The target is a bacterial lipid/polyisoprenoid-binding YceI-like domain-containing protein.

Target sequence: MSATTELQIPAGTWAVDASHTEVGFVARHLMVSKVRGTFREVSGTVEIAEDVTKSTVDVTAQIASVETGSADRDTHLKSGDFFDAETYPTMHFVSTSFDGATLTGDLTIKDVTKPVSFEVDFGGVGQDPWGNTKAGFEATTTVNRKDWGLTWNAAVEGGGVLVSDKITINIDVQLAKQA

Starting nanobody, numbered sequentially along the chain: EVQLVESGGGLVQPGGSLRLSCAASGRTSSLDIMAWFRQAPGQEREFVAGIFLKYGITLYADSVRGRFTNSRDNSKNTLYLQMNSLRAEDTAVYYCAAKEDDWIPNYNDPGYWDYWGQGTLVTVSS

Predicted complex (target, then binder):
Amino acid sequence: MSATTELQIPAGTWAVDASHTEVGFVARHLMVSKVRGTFREVSGTVEIAEDVTKSTVDVTAQIASVETGSADRDTHLKSGDFFDAETYPTMHFVSTSFDGATLTGDLTIKDVTKPVSFEVDFGGVGQDPWGNTKAGFEATTTVNRKDWGLTWNAAVEGGGVLVSDKITINIDVQLAKQA
Amino acid sequence: EVQLVESGGGLVQPGGSLRLSCAASGRTSSLDIMAWFRQAPGQEREFVAGIFLKYGITLYADSVRGRFTNSRDNSKNTLYLQMNSLRAEDTAVYYCAAKEDDWIPNYNDPGYWDYWGQGTLVTVSS
């Protein structure tokens, strides 16, 4: 049985369970350490088709929900140096294709839309204690933040920079089946 | 609470050298960055040099790069500024500053720094 032809997830409309979903990111800081952050206010829908490769994803994250463990950094990320959350309060992903393992779509951050591909791992389907059908997925990708105009940086002695351009995105999402 | 006390200021001739010290006391293990600022009469306080304490990574204002060196002792309780090739425009009160977070959006903005010393006067005059 080929793993690429059968995800054991019922077809239908599934909604993002924000309380069990994390949209995480990792960047390097000072070239020697990692900054990790999450966006905790995430919403959207996934339409699972009978042919899973025809499934679609439409997900939004609220920029103001960013948390990195530093109040100064969280405030700075929401400023015009980065996301400019007052002007652009959300980021948005709309899928364009899925081959059973790779989910490709258009990621909009600020006023820039670029294609991004995520490697997707299916975590399974189950029931919660209330009888609701839930599904879990993990997704990961690496992007260059400059592609969306997120270019703030500062040089340090020794030829490095404060923040890497390469950003790893790690998503741990739960979906709840709708009626 | 952290206290910062600067010392080592004085009168020096152009081309001379001077070494400033900043002794930190109190809860110094909470500090992530230390820096020197300076303020000449009639001017705004300006960033001179900084150091990220965990990694020893340094920052310098363009006006002092190559002439001033930030360093610290092994206990990390004392910050030094070695000032070489001094010029008249280096005359100022020099302040030690410290921050409890290693993220700094604008190191030139004094408002991002948590602790300040009282300053030590450096005069460069022939």

However plausible they look, all the structures and binding effects here are computed, not measured.

The first step combines T58I in CDR2 with D101T and P105Y in CDR3. T58 makes a backbone hydrogen bond with target E157, D101 hydrogen-bonds to target S70 near the like-charged D72, and P105 rests on target H76. Predicted binding is far weaker. No reliable pose emerges, so the cause could be any of the three.

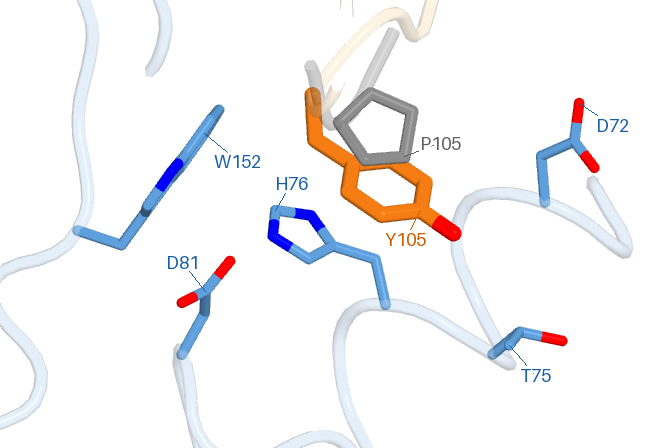
P105Y near target D72, H76 and W152, with the old side chain gray, the new one orange and target residues blue. Each close-up shows one of several predicted models, with close polar atoms joined by dashes; the text counts only contacts that most of the models share.

Step two makes Y55T, T58V and I104F in the starting design. Y55 lies against target L30 and V32, T58 pairs with the target E157 backbone, and I104 only grazes target W152. This is a much poorer predicted binder. Without a credible complex, the three effects cannot be separated.

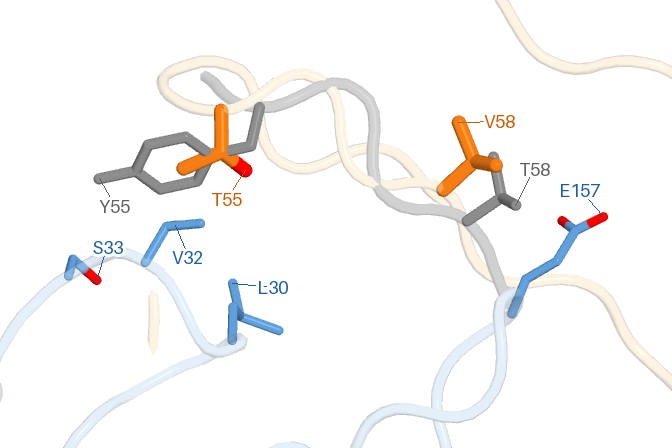
Y55T and T58V with target L30, V32 and E157.

Next come F52L, I57Q and P105R. F52 contacts target L30 and L162, I57 contacts target L30 and V156, and P105 meets target H76. The variant is far inferior by the score and has no dependable pose. Altering two hydrophobic contacts with target L30 at once may contribute.

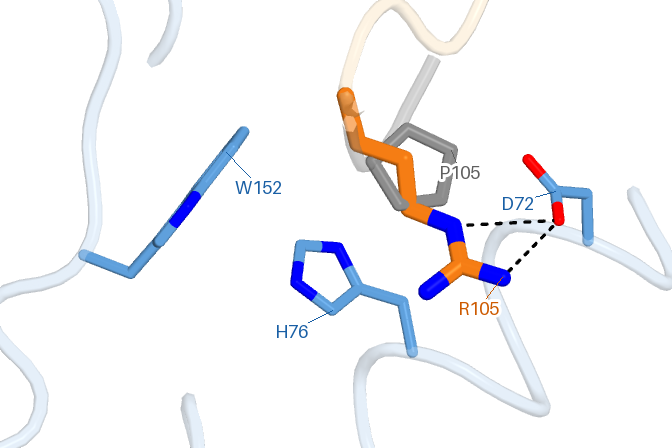
P105R with target D72, H76 and W152.

Step four substitutes K99S, Y107Q and P110L, all in CDR3. K99 forms a salt bridge with target D72, while the other two have no lasting contact. Predicted binding is much weaker, and the nanobody's placement is uncertain. Serine cannot supply the positive charge, though losing a proline could also reshape the loop.

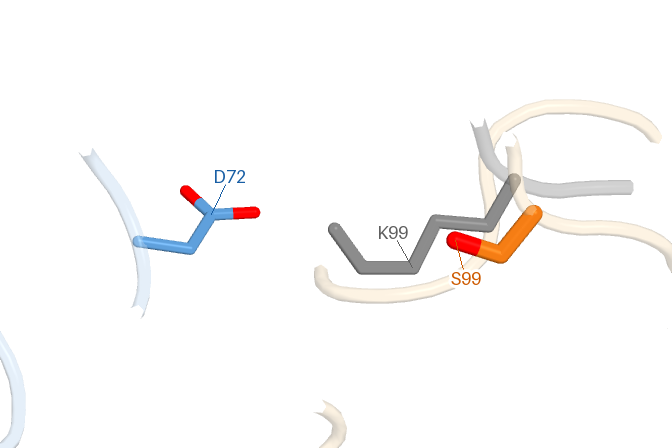
K99S beside target D72.

Step five tries D102V, W103Y and P105T. D102 touches target H29 and hydrogen-bonds to it through the backbone, and P105 sits on target H76. W103 nestles among target H29, R73, F82, W152 and V163 and hydrogen-bonds to H76. The result is a far poorer predicted binder with no convincing pose, perhaps because this closely engaged stretch cannot absorb so much change.

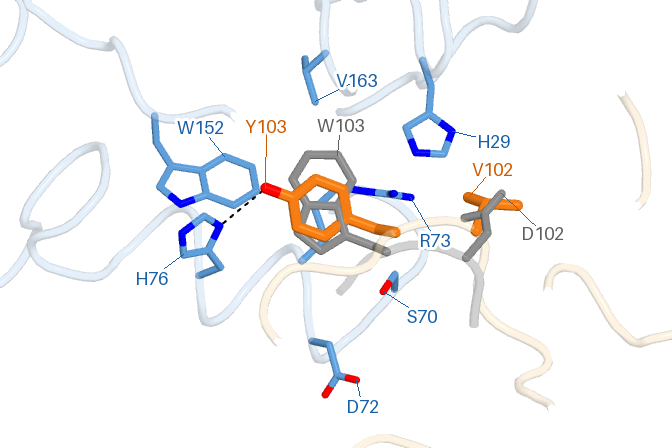
D102V and W103Y with target H29, R73, H76 and W152.

Step six takes Y107Q alone, at a position with no stable target contact. Predicted binding is stronger, making this the best design so far and the base for subsequent steps. Q107 has no stable contact either, but binder Y112 now leans on target D72. The benefit may be indirect, through how CDR3 settles.

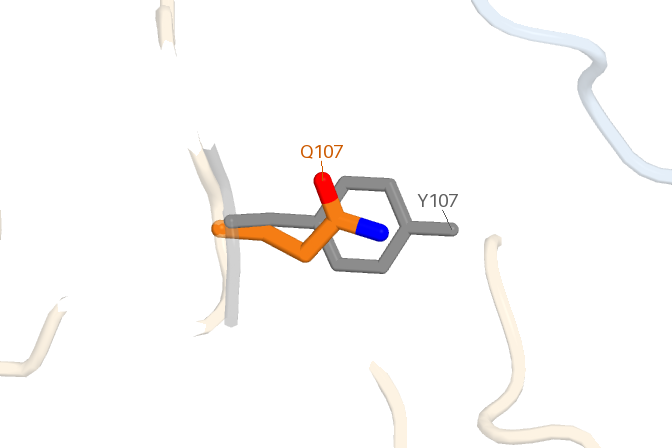
Y107Q, with no target residue close enough to draw.

Y55E then replaces the tyrosine lying on target L30 and V32. The score is about level, so the substitution is not kept. E55 retains only L30, while binder D102 gains a salt bridge with target R73 and binder R65 packs against target E157. Either these changes offset the loss, or the V32 contact matters little.

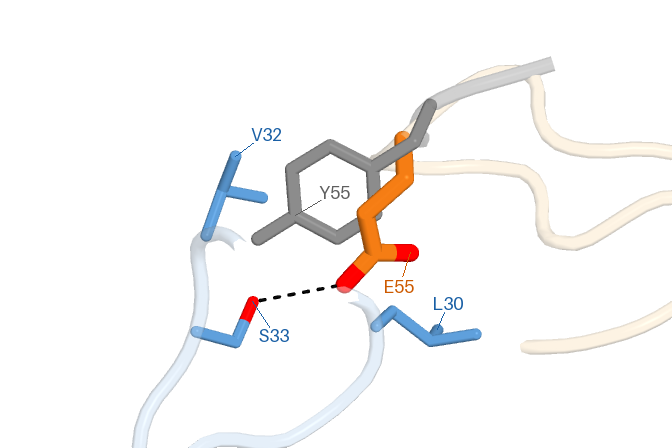
Y55E with target L30, V32 and S33.

Step eight is T58N, where threonine pairs its backbone with that of target E157. Predicted binding is essentially unchanged, and T58 stays. Asparagine preserves that bond and adds another hydrogen bond and packing with E157. However, the binder's framework loses its Y60 contact and R65 salt bridge with the same glutamate, which looks like an even trade.

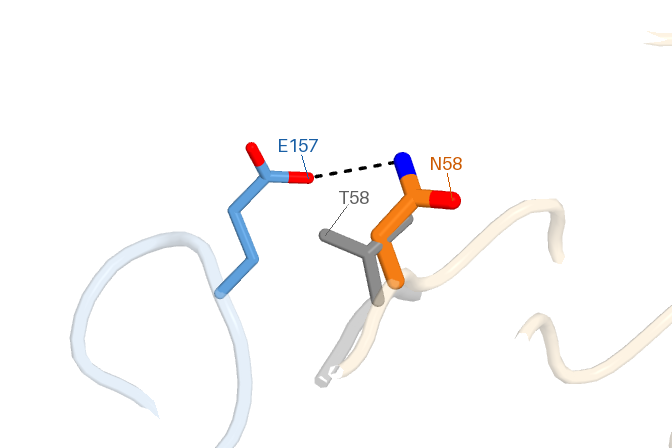
T58N beside target E157.

Step nine brings I57K, D102L and Y112F. The original residues touch target L30 and V156, target H29, and target D72, respectively. By the score, the variant is far inferior to the best design so far. No trustworthy pose results. A charge facing two hydrophobic side chains is one plausible cause, but it is not isolated.

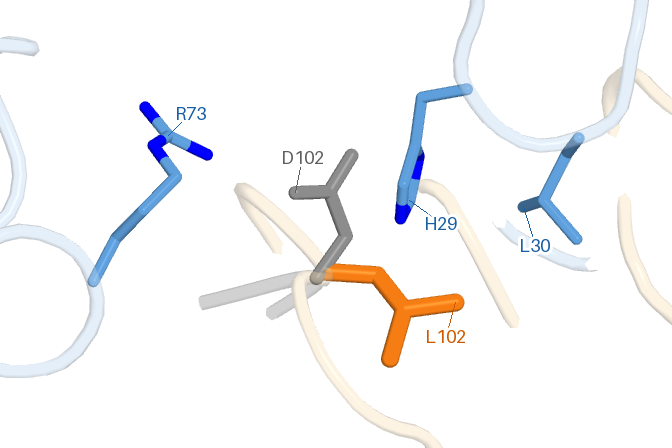
D102L with target H29, L30 and R73.

Step ten tests W103Y alone, replacing the tryptophan surrounded by target H29, R73, H76, F82, W152 and V163. It gives a poorer predicted binder. Tyrosine keeps target R73, W152 and the H76 hydrogen bond, and reaches D72 and L162, but loses H29, F82 and V163. Its single ring probably fills this pocket less well than tryptophan's fused pair.

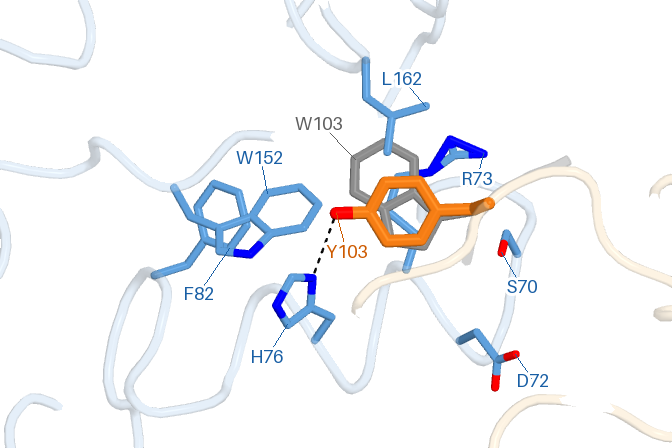
W103Y among target R73, H76, F82, W152 and L162.

Y55S shortens the side chain that covers target L30 and V32. Predicted binding stays about the same, and the substitution is set aside. Serine only brushes those two residues, while binder R65 adds packing with target E157. Together with Y55E, this suggests the ring at 55 is dispensable.

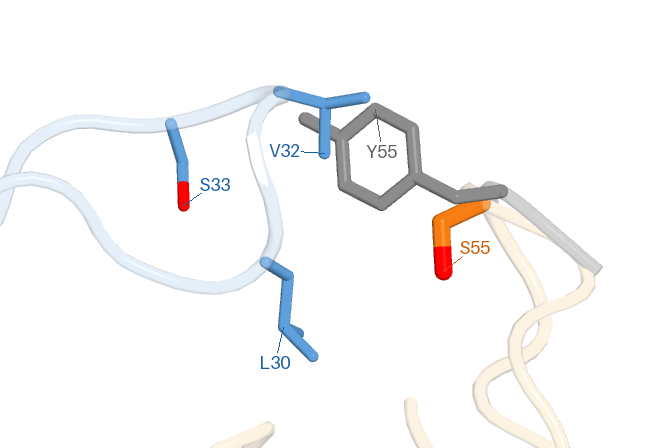
Y55S with target L30, V32 and S33.

Step twelve isolates F52L, where phenylalanine packs against target L30 and L162. Predicted binding is far weaker, with no reliable pose to inspect. Leucine is also hydrophobic, so the size or flat shape of the ring probably matters. This substitution could by itself account for step three.

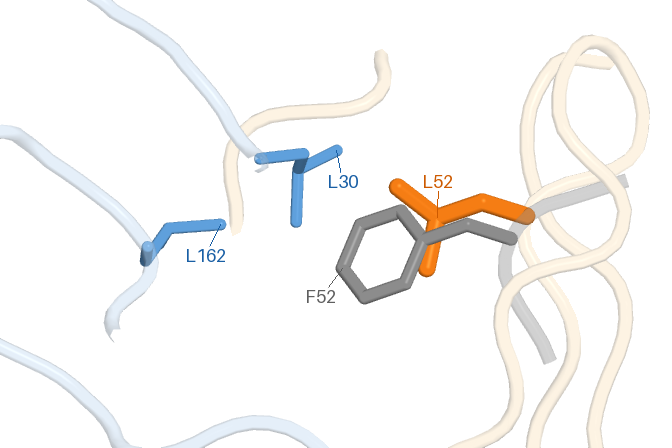
F52L with target L30 and L162.

L59I changes the branching of a side chain touching target V156. The variant is comparable by the score, and L59 remains. Isoleucine makes the same contact, so this spot seems to accept either aliphatic shape.

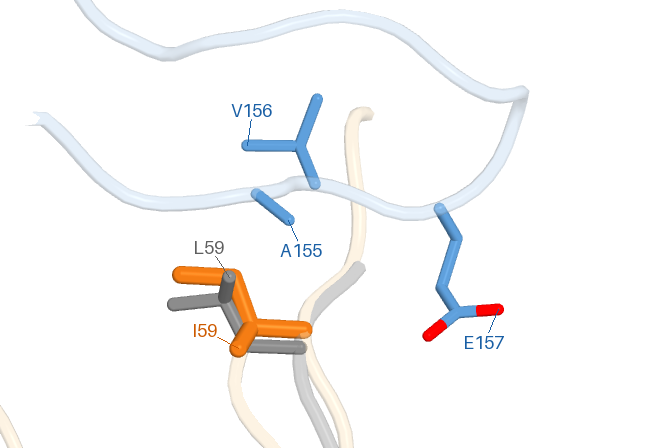
L59I near target A155, V156 and E157.

Step fourteen groups I33V in CDR1 with E100T and W113Y in CDR3, none of which has a persistent target contact. The design is a poorer predicted binder. The replacements make no such contacts either, so the interface does not explain the drop. Altered support for the loops is a possibility.

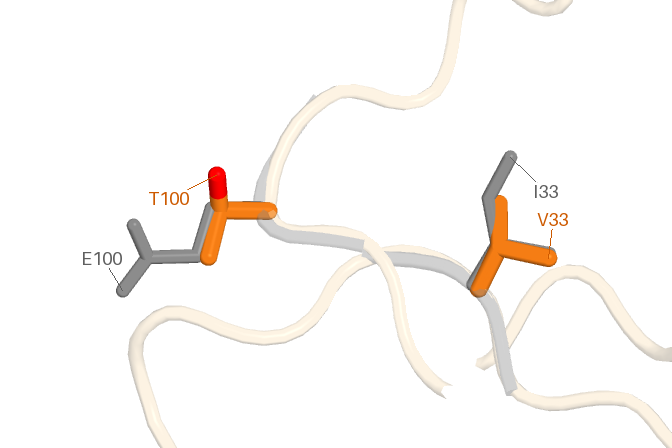
I33V and E100T, with no target residue close enough to draw.

Y112F removes the hydroxyl from the ring resting on target D72. Predicted binding holds roughly steady, and Y112 is retained. Phenylalanine packs there too, suggesting that the hydroxyl adds little and that step nine's loss involves its other substitutions.

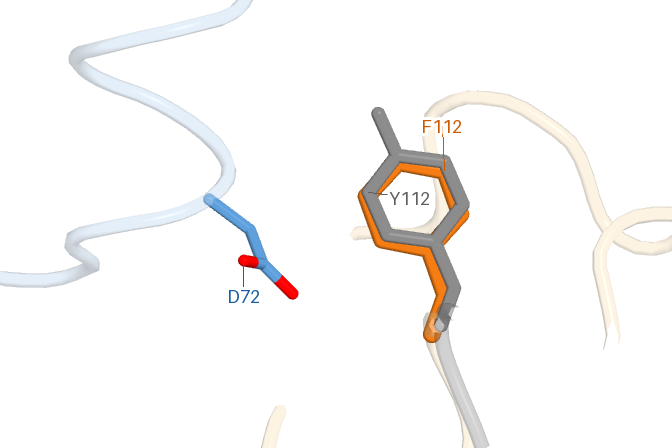
Y112F beside target D72.

Step sixteen combines F52Y, Y55E and K99R. F52 touches target L30 and L162, Y55 touches target L30 and V32, and K99 pairs with target D72. The combination is superior by the score and is kept. Y52 preserves both leucine contacts, E55 holds only L30, and R99 maintains the salt bridge. Binder W103 additionally reaches target V35, while binder D102 gains target L30 but loses its backbone hydrogen bond to H29.

Keeping the ring at 52 and the charge at 99 may allow a slightly closer fit. Y55E alone was neutral, which points to the other two substitutions or to the combination, but none can be credited individually.

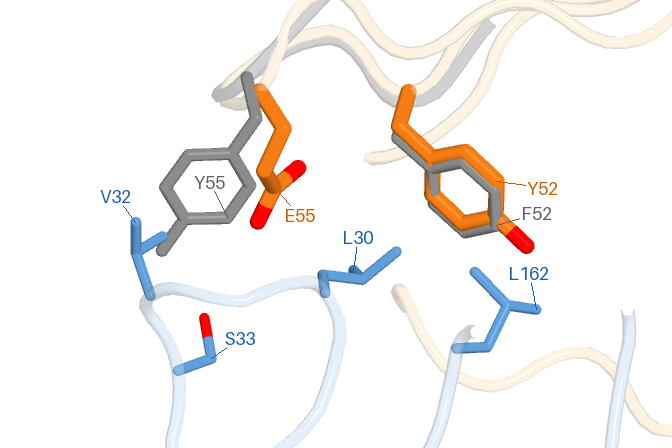
F52Y and Y55E with target L30, V32 and L162.

The best design overall carries F52Y, Y55E, K99R and Y107Q. It is a far better predicted binder than the start, although confidence in its interface is only moderate.

Final sequence: EVQLVESGGGLVQPGGSLRLSCAASGRTSSLDIMAWFRQAPGQEREFVAGIYLKEGITLYADSVRGRFTNSRDNSKNTLYLQMNSLRAEDTAVYYCAAREDDWIPNQNDPGYWDYWGQGTLVTVSS

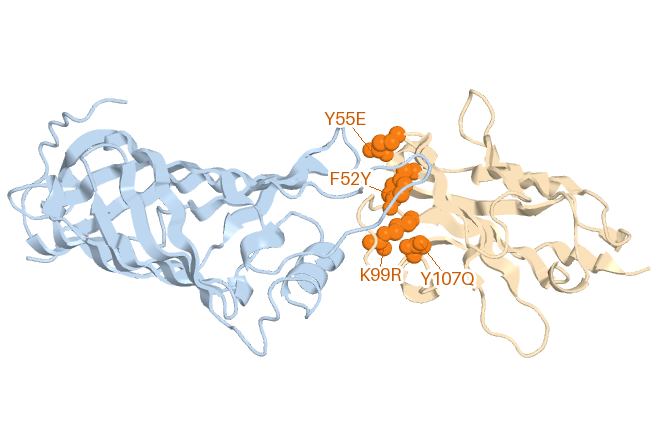
The final complex, with the target pale blue, the binder pale orange and the changed side chains as orange spheres.

For this target, the predictions most clearly favor two aromatic anchors: phenylalanine or tyrosine at binder position 52, against target L30 and L162, and tryptophan at 103, in the pocket around target H76, F82 and W152. The best model also has a positive residue at 99 facing target D72, aliphatic residues at 57 and 59 on target V156, and framework Y60 and R65 engaging target E157. Away from the contacts, glutamine is favored over tyrosine at 107.

Binder positions 55, 58, 59 and 112 tolerate the single substitutions tried. The predictions argue against leucine at 52, tyrosine at 103 and assuming that residues without contacts are free to change. Every variant altering binder I57, D102 or P105 has much weaker predicted binding, but each also carries other substitutions, so those positions deserve caution and individual testing.